# Antibody swaps against a GNAT acetyltransferase domain

The target is a GNAT-family acetyltransferase domain protein from Microlunatus; enzymes of this family move an acetyl group from acetyl-CoA onto a substrate. The binder is an antibody Fv, with a heavy chain (HC) and a light chain (LC). Residues are numbered sequentially along each chain as shown.

Target: MPDATSVIPVTPEVRLRPVGPSDLHDDLLHELLVWYRDRDTVRMVDGPGAELYDLGRLKAMVRYLSEHGELYLIERLTADQRWAPIGDAGLQTRAMPIVLAPAHRGGGIGRAVIGALIERARALGWPSVEVSEIFHDNLASRRAYESAGFMIVGETEHGHSYRLPLA

Starting design: VH: EVQLVQSGAEVKKPGESLRISCKGSGYNVILREVSWVRQMPGKGLEWMGRIDTIYSEINYSPSFQGHVTLSADKSISTAYLQWSSLKASDTAIYYCARIKYGLIPPMDSWGQGTLVTVSS VL: DIQMTQSPSSLSASVGDRVTITCRASQSVGSDLNWYQQKPGKAPKLLIYAADVLQSGVPSRFSGRLSGTDFTLTISSLQPEDFATYYCQQDYSDPYTFGQGTKVEIK

Predicted complex (target, then binder):
Amino acid sequence: MPDATSVIPVTPEVRLRPVGPSDLHDDLLHELLVWYRDRDTVRMVDGPGAELYDLGRLKAMVRYLSEHGELYLIERLTADQRWAPIGDAGLQTRAMPIVLAPAHRGGGIGRAVIGALIERARALGWPSVEVSEIFHDNLASRRAYESAGFMIVGETEHGHSYRLPLA
Amino acid sequence: EVQLVQSGAEVKKPGESLRISCKGSGYNVILREVSWVRQMPGKGLEWMGRIDTIYSEINYSPSFQGHVTLSADKSISTAYLQWSSLKASDTAIYYCARIKYGLIPPMDSWGQGTLVTVSS
Amino acid sequence: DIQMTQSPSSLSASVGDRVTITCRASQSVGSDLNWYQQKPGKAPKLLIYAADVLQSGVPSRFSGRLSGTDFTLTISSLQPEDFATYYCQQDYSDPYTFGQGTKVEIK
């Protein structure tokens, strides 16, 4: 099994830092909450009409993700050479949730994180990576996953399911 | 807003076959994972199995493996629960339930239930 | 199979009472524990998922907690419409299993 506690380099300035259940303290949750209180972010994660997160709902969500796969902070290197959290990402049986804080979108970070997680899944020996739902109106995500080779495998109420074979 | 509408009550004799249905209603409804749950008269809830209509996978509870068949017709957003040979002990209410949107998949939408009565 | 043991099997309480129902898993289920309310002749209704997340549209007097394999559902101030049977259910592993139910009766 690959090193479960290792940081995954993504670019020279972006990395994935693994988060286990014991890391889910209030300071971390407050950092994540900054982007989970953004309505556009929540719409992209939970779909149209979804409620904003509070601390309790966020704790339950990240606890669930850490219990059902691998959970990561997406960190970006700052000008003073410190790693700052800019989002979160997961690798689950039928999900690869990737959430970036709004200020960090549009610069290719999401696409680079997708690539790194694909290689993590390959290192784990997975036959494929699956994303259970990408919403129709989330054009950025649709383009990023499709450009990485993901193909539509089904329709959902608000979007499509995608799959990338690894073998 | 998704409603699951189940087929009507059935009265059958032991040995007869039966298929009951669970249809998603609303605009452009897609059944994802649908679970079936049995409730015998005066008893609690029992999970029977689920069918994944996107990945075409079926998982049965061991207690129901070989006794029932789950299927679905994606073109009409309908899931089915079927017996080839009913027993009197199959008398119960049968619910279908669909998973929640998002990453955490509880059964958040339930059909109204189908009463199946098996008696001679 | 993971067995879910609910207690009590029934209770009577007055409007305004704080009611607590417990559910114990026979092995770890993480936070994969849901609570349902079922009124006579009706389908179950999801109240709480992931141990402590309130389902949309469910009144805030309902709450859930987890500690290891012990889970609780609390109704902070019982209302007349809360007369029902309550079930816990794990969705950690197949087969999904329910507790035997707790019938709540209003005095």

Nothing here is measured: the structures, and every verdict on binding, come from a model that scores predicted interfaces.

The starting design sits across a helical patch and a neighboring strand-and-loop region of the target. On the helical side, LC D52 forms a salt bridge with the target's R63, LC S31 hydrogen-bonds to R63 and E67, and LC D32 reaches H68. HC L103 lies against L65, while HC I104 and P105 cover Y64. On the other side, HC E57 pairs with R94, HC R98 pairs with E157, HC Y55 rests on R94, and HC I54 meets T156.

## 1. LC D52I

LC D52 sits in CDR-L2, facing the target's R63. What happens if it becomes isoleucine?

D52I is predicted to bind more weakly, so D52 stays. The aspartate's salt bridge with R63 is gone, and I52 rests on A60 instead. Hydrogen bonds to R63 from LC S31 and the backbone of LC A50 also disappear, though HC L103 gains contact with V45 and M61. Probably the uncharged side chain cannot replace the acid's pairing with R63.

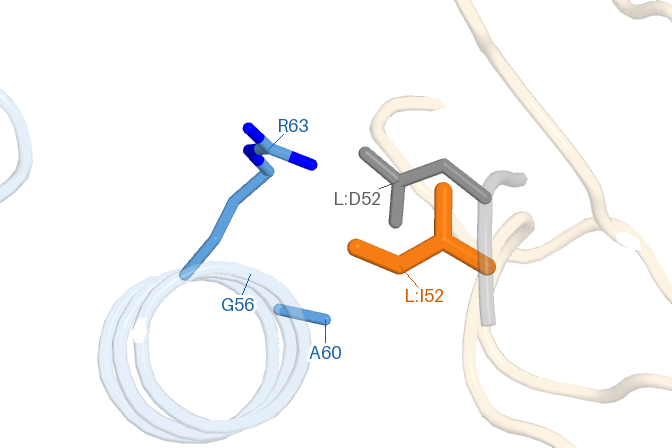
LC D52I with the target's G56, A60 and R63: old side chain gray, new one orange, target residues blue. Dashes in these pictures mark polar contacts in a single prediction; the discussion ignores those that don't recur across predictions.

## 2. LC S31R

LC S31, in CDR-L1, hydrogen-bonds to the target's R63 and E67. Can arginine take its place?

Predicted affinity is far lower, and S31 is kept. The serine touches R63 and bonds to E67 through its backbone as well; for R31 the model offers no placement worth trusting. A likely reason is size: arginine is much bulkier than the serine that fits here.

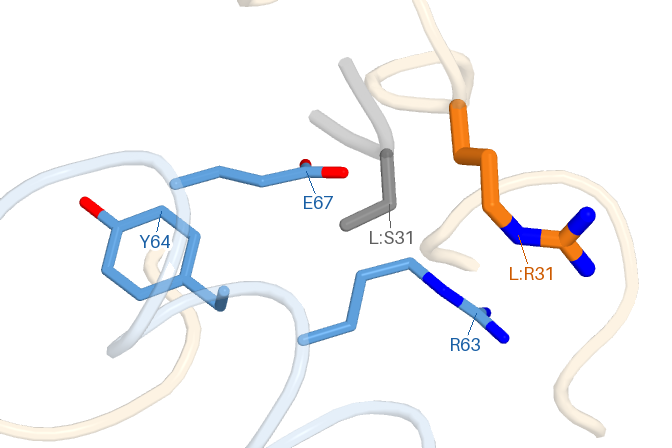
LC S31R, with the target's R63, Y64 and E67.

## 3. HC P105F

HC P105, in CDR-H3, lies against the target's Y64. Would phenylalanine, larger and aromatic, do the same job?

The swap is predicted to weaken binding by a wide margin, and it is dropped. Proline's contact with Y64 has no dependable successor, because the model cannot settle F105. The larger ring may simply not fit where the compact proline does.

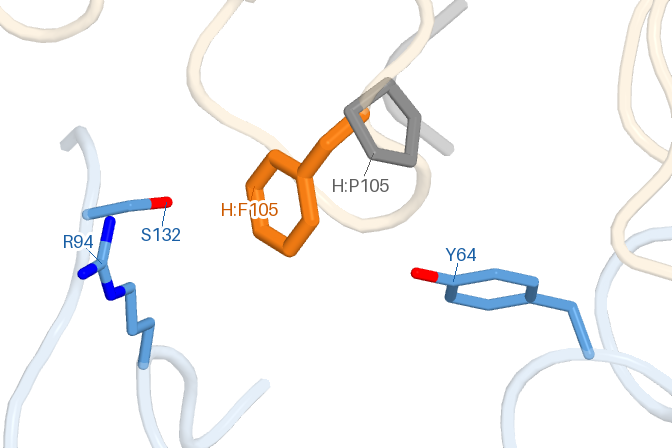
HC P105F, with the target's Y64, R94 and S132.

## 4. LC D32G and LC D52Y

Two light-chain acids change together: D32, which touches the target's Y64 and H68, becomes glycine, and D52, R63's partner, becomes tyrosine. How does the pair fare?

The modelled interaction gets much weaker, and neither swap is carried forward. D32 hydrogen-bonds to H68, although it also sits near the similarly charged E67; D52 holds the salt bridge with R63. Neither replacement has a reliable modelled position. Both remove a negative charge, which plausibly costs the R63 pairing, but this round cannot divide the loss between them.

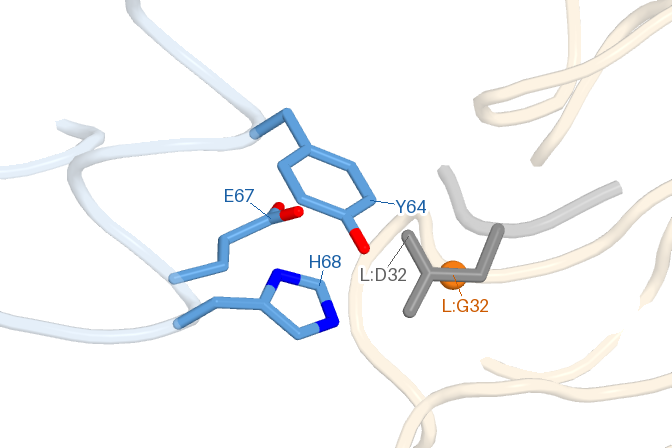
LC D32G, with the target's Y64, E67 and H68.

## 5. HC D52G and LC S31N

HC D52, in CDR-H2, only grazes the target's R94; LC S31 bonds to R63 and E67. What if they become glycine and asparagine?

Together they are predicted to diminish binding severely, so the best design so far is unchanged. Neither new residue can be placed with confidence, which leaves the serine's contacts without a clear replacement. Glycine also removes a negative charge near R94, a possible cost, but the two effects cannot be separated.

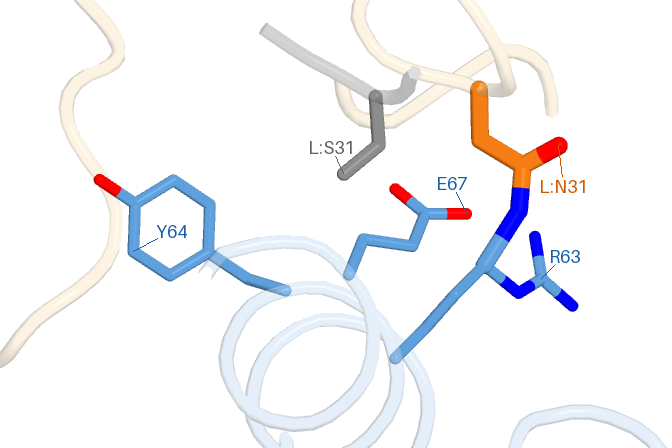
LC S31N, with the target's R63, Y64 and E67.

## 6. HC L103D

HC L103, in CDR-H3, rests on the target's L65. What does a charged aspartate do there?

Predicted affinity is lower, and leucine remains. D103 leaves L65 and comes only marginally near R57. LC A50 picks up contact with A60, while LC S31 loses its hydrogen bond to R63. The likely problem is polarity: a charged group is a poor substitute for a greasy one against leucine.

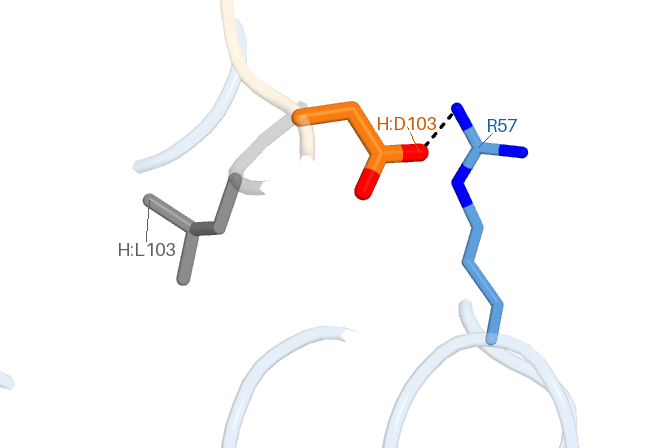
HC L103D, with the old binder laid onto the new pose and the target's R57 drawn.

## 7. HC Y101F and LC S31N

HC Y101, in CDR-H3, touches the target's E133, E157 and H158 and hydrogen-bonds to E157. Phenylalanine keeps the ring but drops the hydroxyl. What happens when it arrives alongside LC S31N?

The pair is predicted to bind far more weakly, and both swaps are set aside. The model gives neither F101 nor N31 a trustworthy position. Phenylalanine cannot make the tyrosine's side-chain hydrogen bond, which may contribute, but S31N shares the blame to an unknown degree.

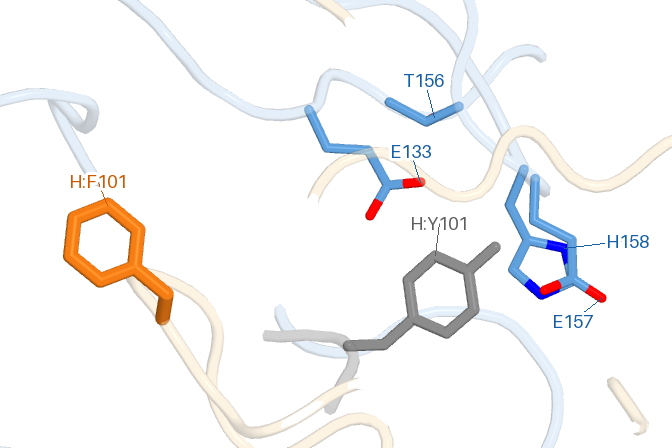
HC Y101F laid onto the earlier design's pose, with the target's E133, T156, E157 and H158.

## 8. LC D52S

Back at LC D52, opposite the target's R63: is a small, polar serine enough?

It is predicted to weaken binding, so the aspartate stays. S52 loses the salt bridge and merely brushes A60, and the hydrogen bonds to R63 from LC S31 and LC A50's backbone go too. HC Y101 gains a bond to E133's backbone and HC L103 reaches V45, but HC R32 now sits near R94, positive beside positive. As with isoleucine, the missing negative charge is the likeliest cause.

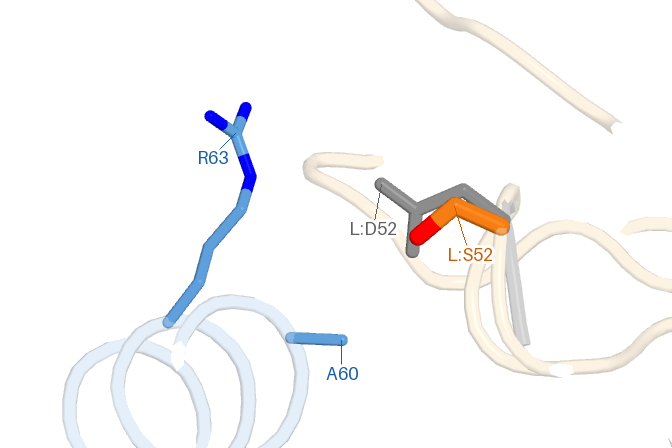
LC D52S, with the target's A60 and R63.

## 9. HC D52Y

HC D52 lies at the edge of the target's R94. Could a large aromatic tyrosine find more to hold?

The modelled interaction gets weaker, and D52 is retained. Y52 makes no lasting contact, and the whole pose shifts. That shift brings HC I30 against H158, a hydrogen bond from HC Y55 to S132 and a salt bridge from HC K100 to E51, yet these do not make up the difference. Losing a negative charge near R94 may be part of it.

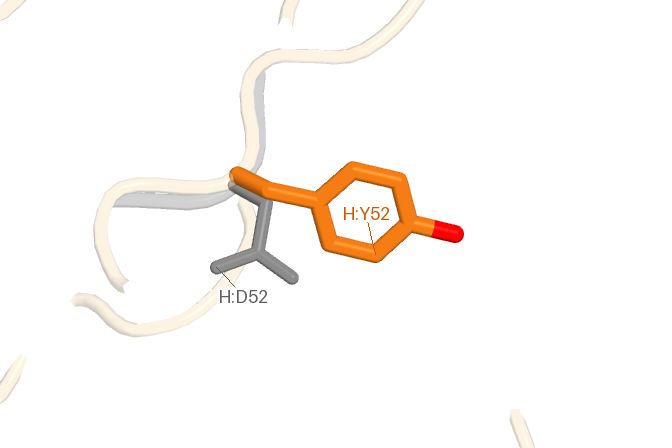
HC D52Y, with the old binder laid onto the new pose; no target residue is close enough to be drawn.

## 10. HC E57H and HC P106F

HC E57 pairs with the target's R94, while HC P106, in CDR-H3, has no stable contact with the target. What if they become histidine and phenylalanine?

This pair is predicted to boost binding, and both swaps are carried forward. H57 trades the salt bridge for a hydrogen bond to E130, and HC E33 takes over the pairing with R94. HC R32 now meets T156 and HC I54 meets V153, while HC Y55 leaves R94 and HC L103 leaves L65. F106 still does not hold onto the target, so the contacts do not show which swap helps.

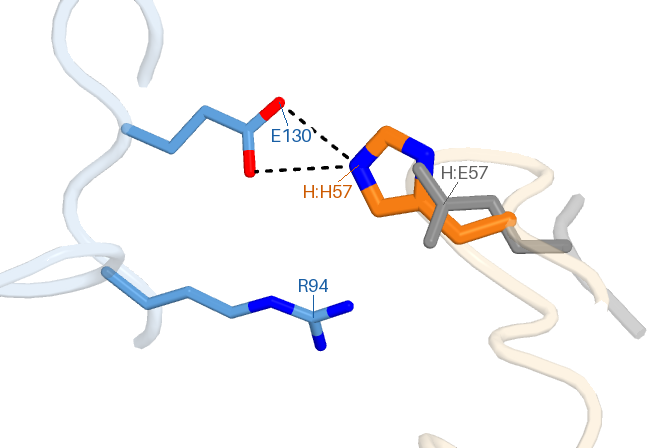
HC E57H, with the target's R94 and E130.

## 11. HC H57E

The best design so far now carries H57 and F106 in its heavy chain. What if position 57 returns to glutamate while F106 stays?

Predicted affinity is higher again, and E57 is carried forward alongside F106. The glutamate gives up histidine's bond to E130 and restores the salt bridge with the target's R94, a natural match of opposite charges that probably helps. HC Y55 returns to R94, HC I54 meets G154 and HC L103 reaches Y36. In exchange, HC R32 loses its salt bridge with E133, HC E33 its own with R94, and HC Y55 a hydrogen bond to V131's backbone.

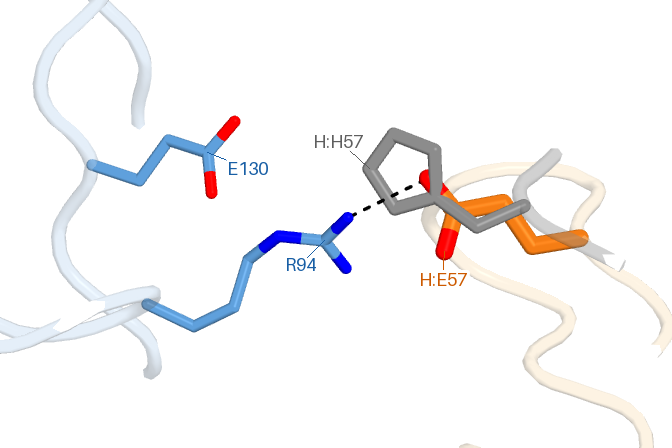
HC H57E, with the target's R94 and E130.

## 12. HC I54N and HC Y55D

In CDR-H2, HC I54 rests on the target's G154 and HC Y55 on R94 and E130. Can the polar pair asparagine and aspartate replace them?

Together they are predicted to bind more weakly, and neither is kept. N54 finds a hydrogen bond to E155's backbone, but D55 has no lasting contact. HC E57 also loses R94, which pairs with HC E33 instead, and HC L103 lets go of Y36 and D46. Replacing tyrosine's broad ring with a small acid is a plausible cost, though the swaps are not tested apart.

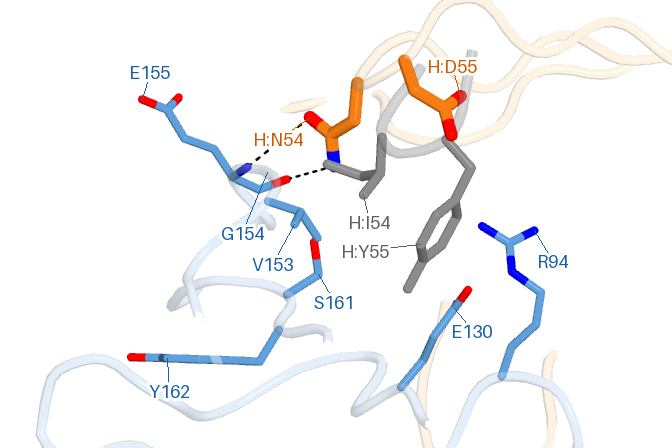
HC I54N and Y55D, with the target's R94, E130, V153, G154, E155, S161 and Y162.

## 13. LC G30L

LC G30, in CDR-L1, just reaches the target's E67. Does a leucine there add useful contact?

The swap is predicted to diminish binding, so glycine remains. L30 does rest against E67, but a greasy side chain offers a charged one little, which may be why the contact does not pay. HC R32 gains a hydrogen bond to S161, while HC L103 loses Y36 and its backbone bond to D46, and LC S56 loses its bond to E51.

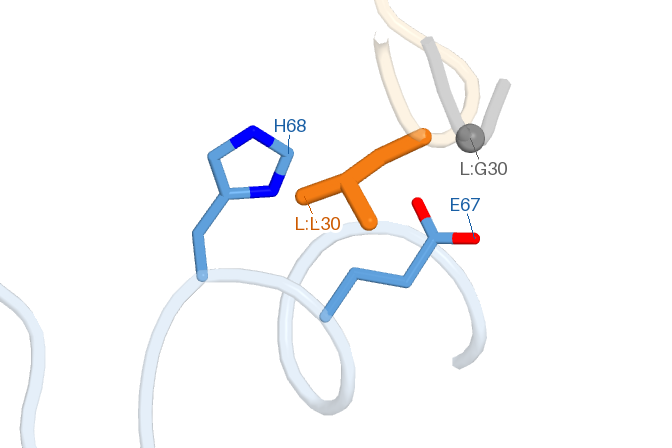
LC G30L, with the target's E67 and H68.

## 14. HC K100I

HC K100, in CDR-H3, has a light contact with the target's D46. What if it becomes isoleucine?

Predicted affinity is lower, and the lysine stays. I100 has no stable contact, HC R32 loses its hydrogen bond to S132's backbone, and HC I54 moves off G154. The swap removes a positive charge near an acid, a modest but reasonable explanation.

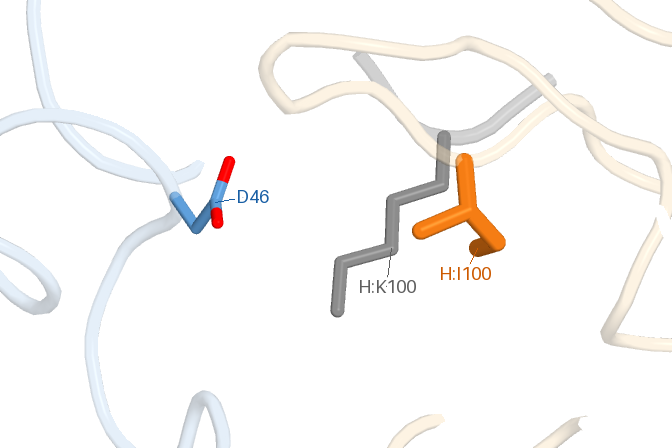
HC K100I, with the target's D46.

## 15. HC I54S and LC S56K

HC I54 rests on the target's G154; LC S56, in CDR-L2, hydrogen-bonds to E51. What do serine and lysine do in their places?

Predicted binding is essentially level, so the pair is not adopted. S54 exchanges its contact with G154 for a hydrogen bond to E155's backbone. K56 rests on E51 and bonds to G49's backbone, and HC Y55 gains V153. The new polar contacts perhaps offset what is lost.

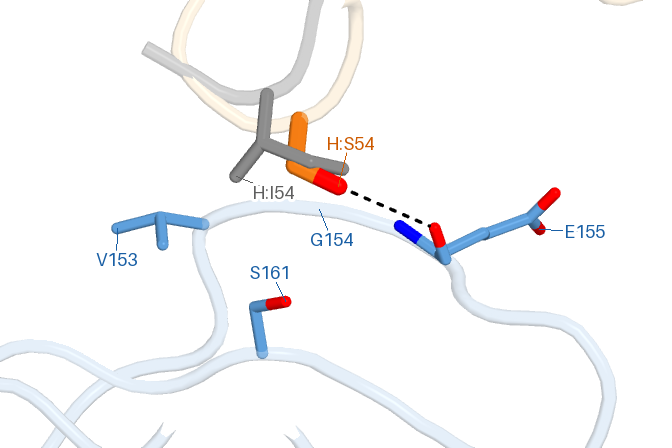
HC I54S, with the target's V153, G154, E155 and S161.

## 16. HC G102R and HC I104M

Two CDR-H3 residues change: HC G102, which skims the target's V45 and D46, becomes arginine, and HC I104, set against M61 and Y64, becomes methionine. How does the pair do?

The modelled interaction gets far weaker, and both swaps are rejected. R102 lies only at the fringe of S132, while M104 keeps M61, adds A60 and loses Y64. HC L103 lets go of Y36 and D46. New contacts, including a salt bridge from HC R32 to E133, do not compensate. Arginine's bulk in place of glycine may disturb the loop, but the two swaps are not separated.

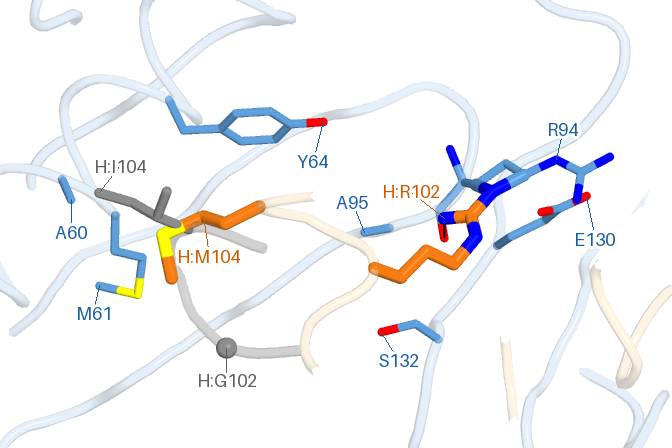
HC G102R and I104M, with the old binder laid onto the new pose and the target's A60, M61, Y64, R94, A95, E130 and S132 drawn.

## The final design

The overall best is the design from round 11. Since E57 is back, it differs from the start only by HC P106F, and it is predicted to bind far more tightly.

Final design: VH: EVQLVQSGAEVKKPGESLRISCKGSGYNVILREVSWVRQMPGKGLEWMGRIDTIYSEINYSPSFQGHVTLSADKSISTAYLQWSSLKASDTAIYYCARIKYGLIPFMDSWGQGTLVTVSS VL: DIQMTQSPSSLSASVGDRVTITCRASQSVGSDLNWYQQKPGKAPKLLIYAADVLQSGVPSRFSGRLSGTDFTLTISSLQPEDFATYYCQQDYSDPYTFGQGTKVEIK

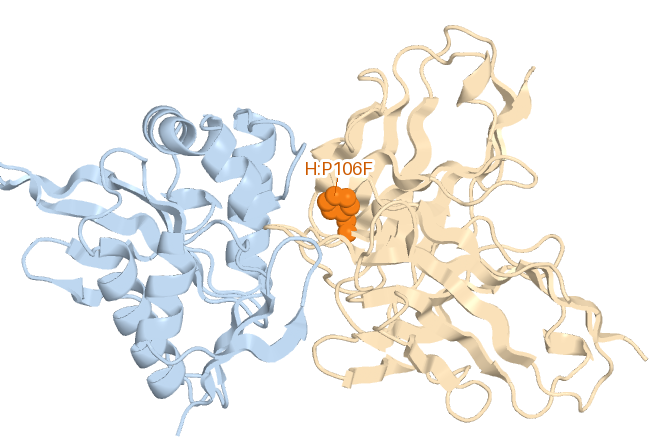
The whole final complex, with the target pale blue, the binder pale orange, and the side chains that differ from the start shown as orange spheres.

## What this target wants from a binder

The predictions favor acids opposite the target's two exposed arginines. LC D52 serves R63, and every replacement tried there does worse, though tyrosine is tested only alongside D32G. HC E57 serves R94, and with F106 present it outperforms histidine.

Around R63 and E67, they favor small residues: serine at LC 31 and glycine at LC 30. Arginine at 31 is very costly; asparagine appears only in losing pairs, so its own effect is uncertain.

In CDR-H3, they favor a greasy leucine at HC 103, which in the final design meets Y36, V45, M61 and P97, and a compact proline at HC 105 against Y64. Keeping HC K100 and HC D52 also looks wise. HC Y55, HC Y101, HC I104 and LC D32 make sensible contacts, but their swaps are tested only in pairs. HC I54 seems more forgiving, since serine there, paired with LC S56K, costs little.

What to avoid is an aspartate at HC 103, bulk at LC 31 or HC 105, and the loss of charge opposite R63. The largest gain teaches caution: HC F106 has no stable contact with the target, so its benefit may be indirect, and the contacts do not explain it.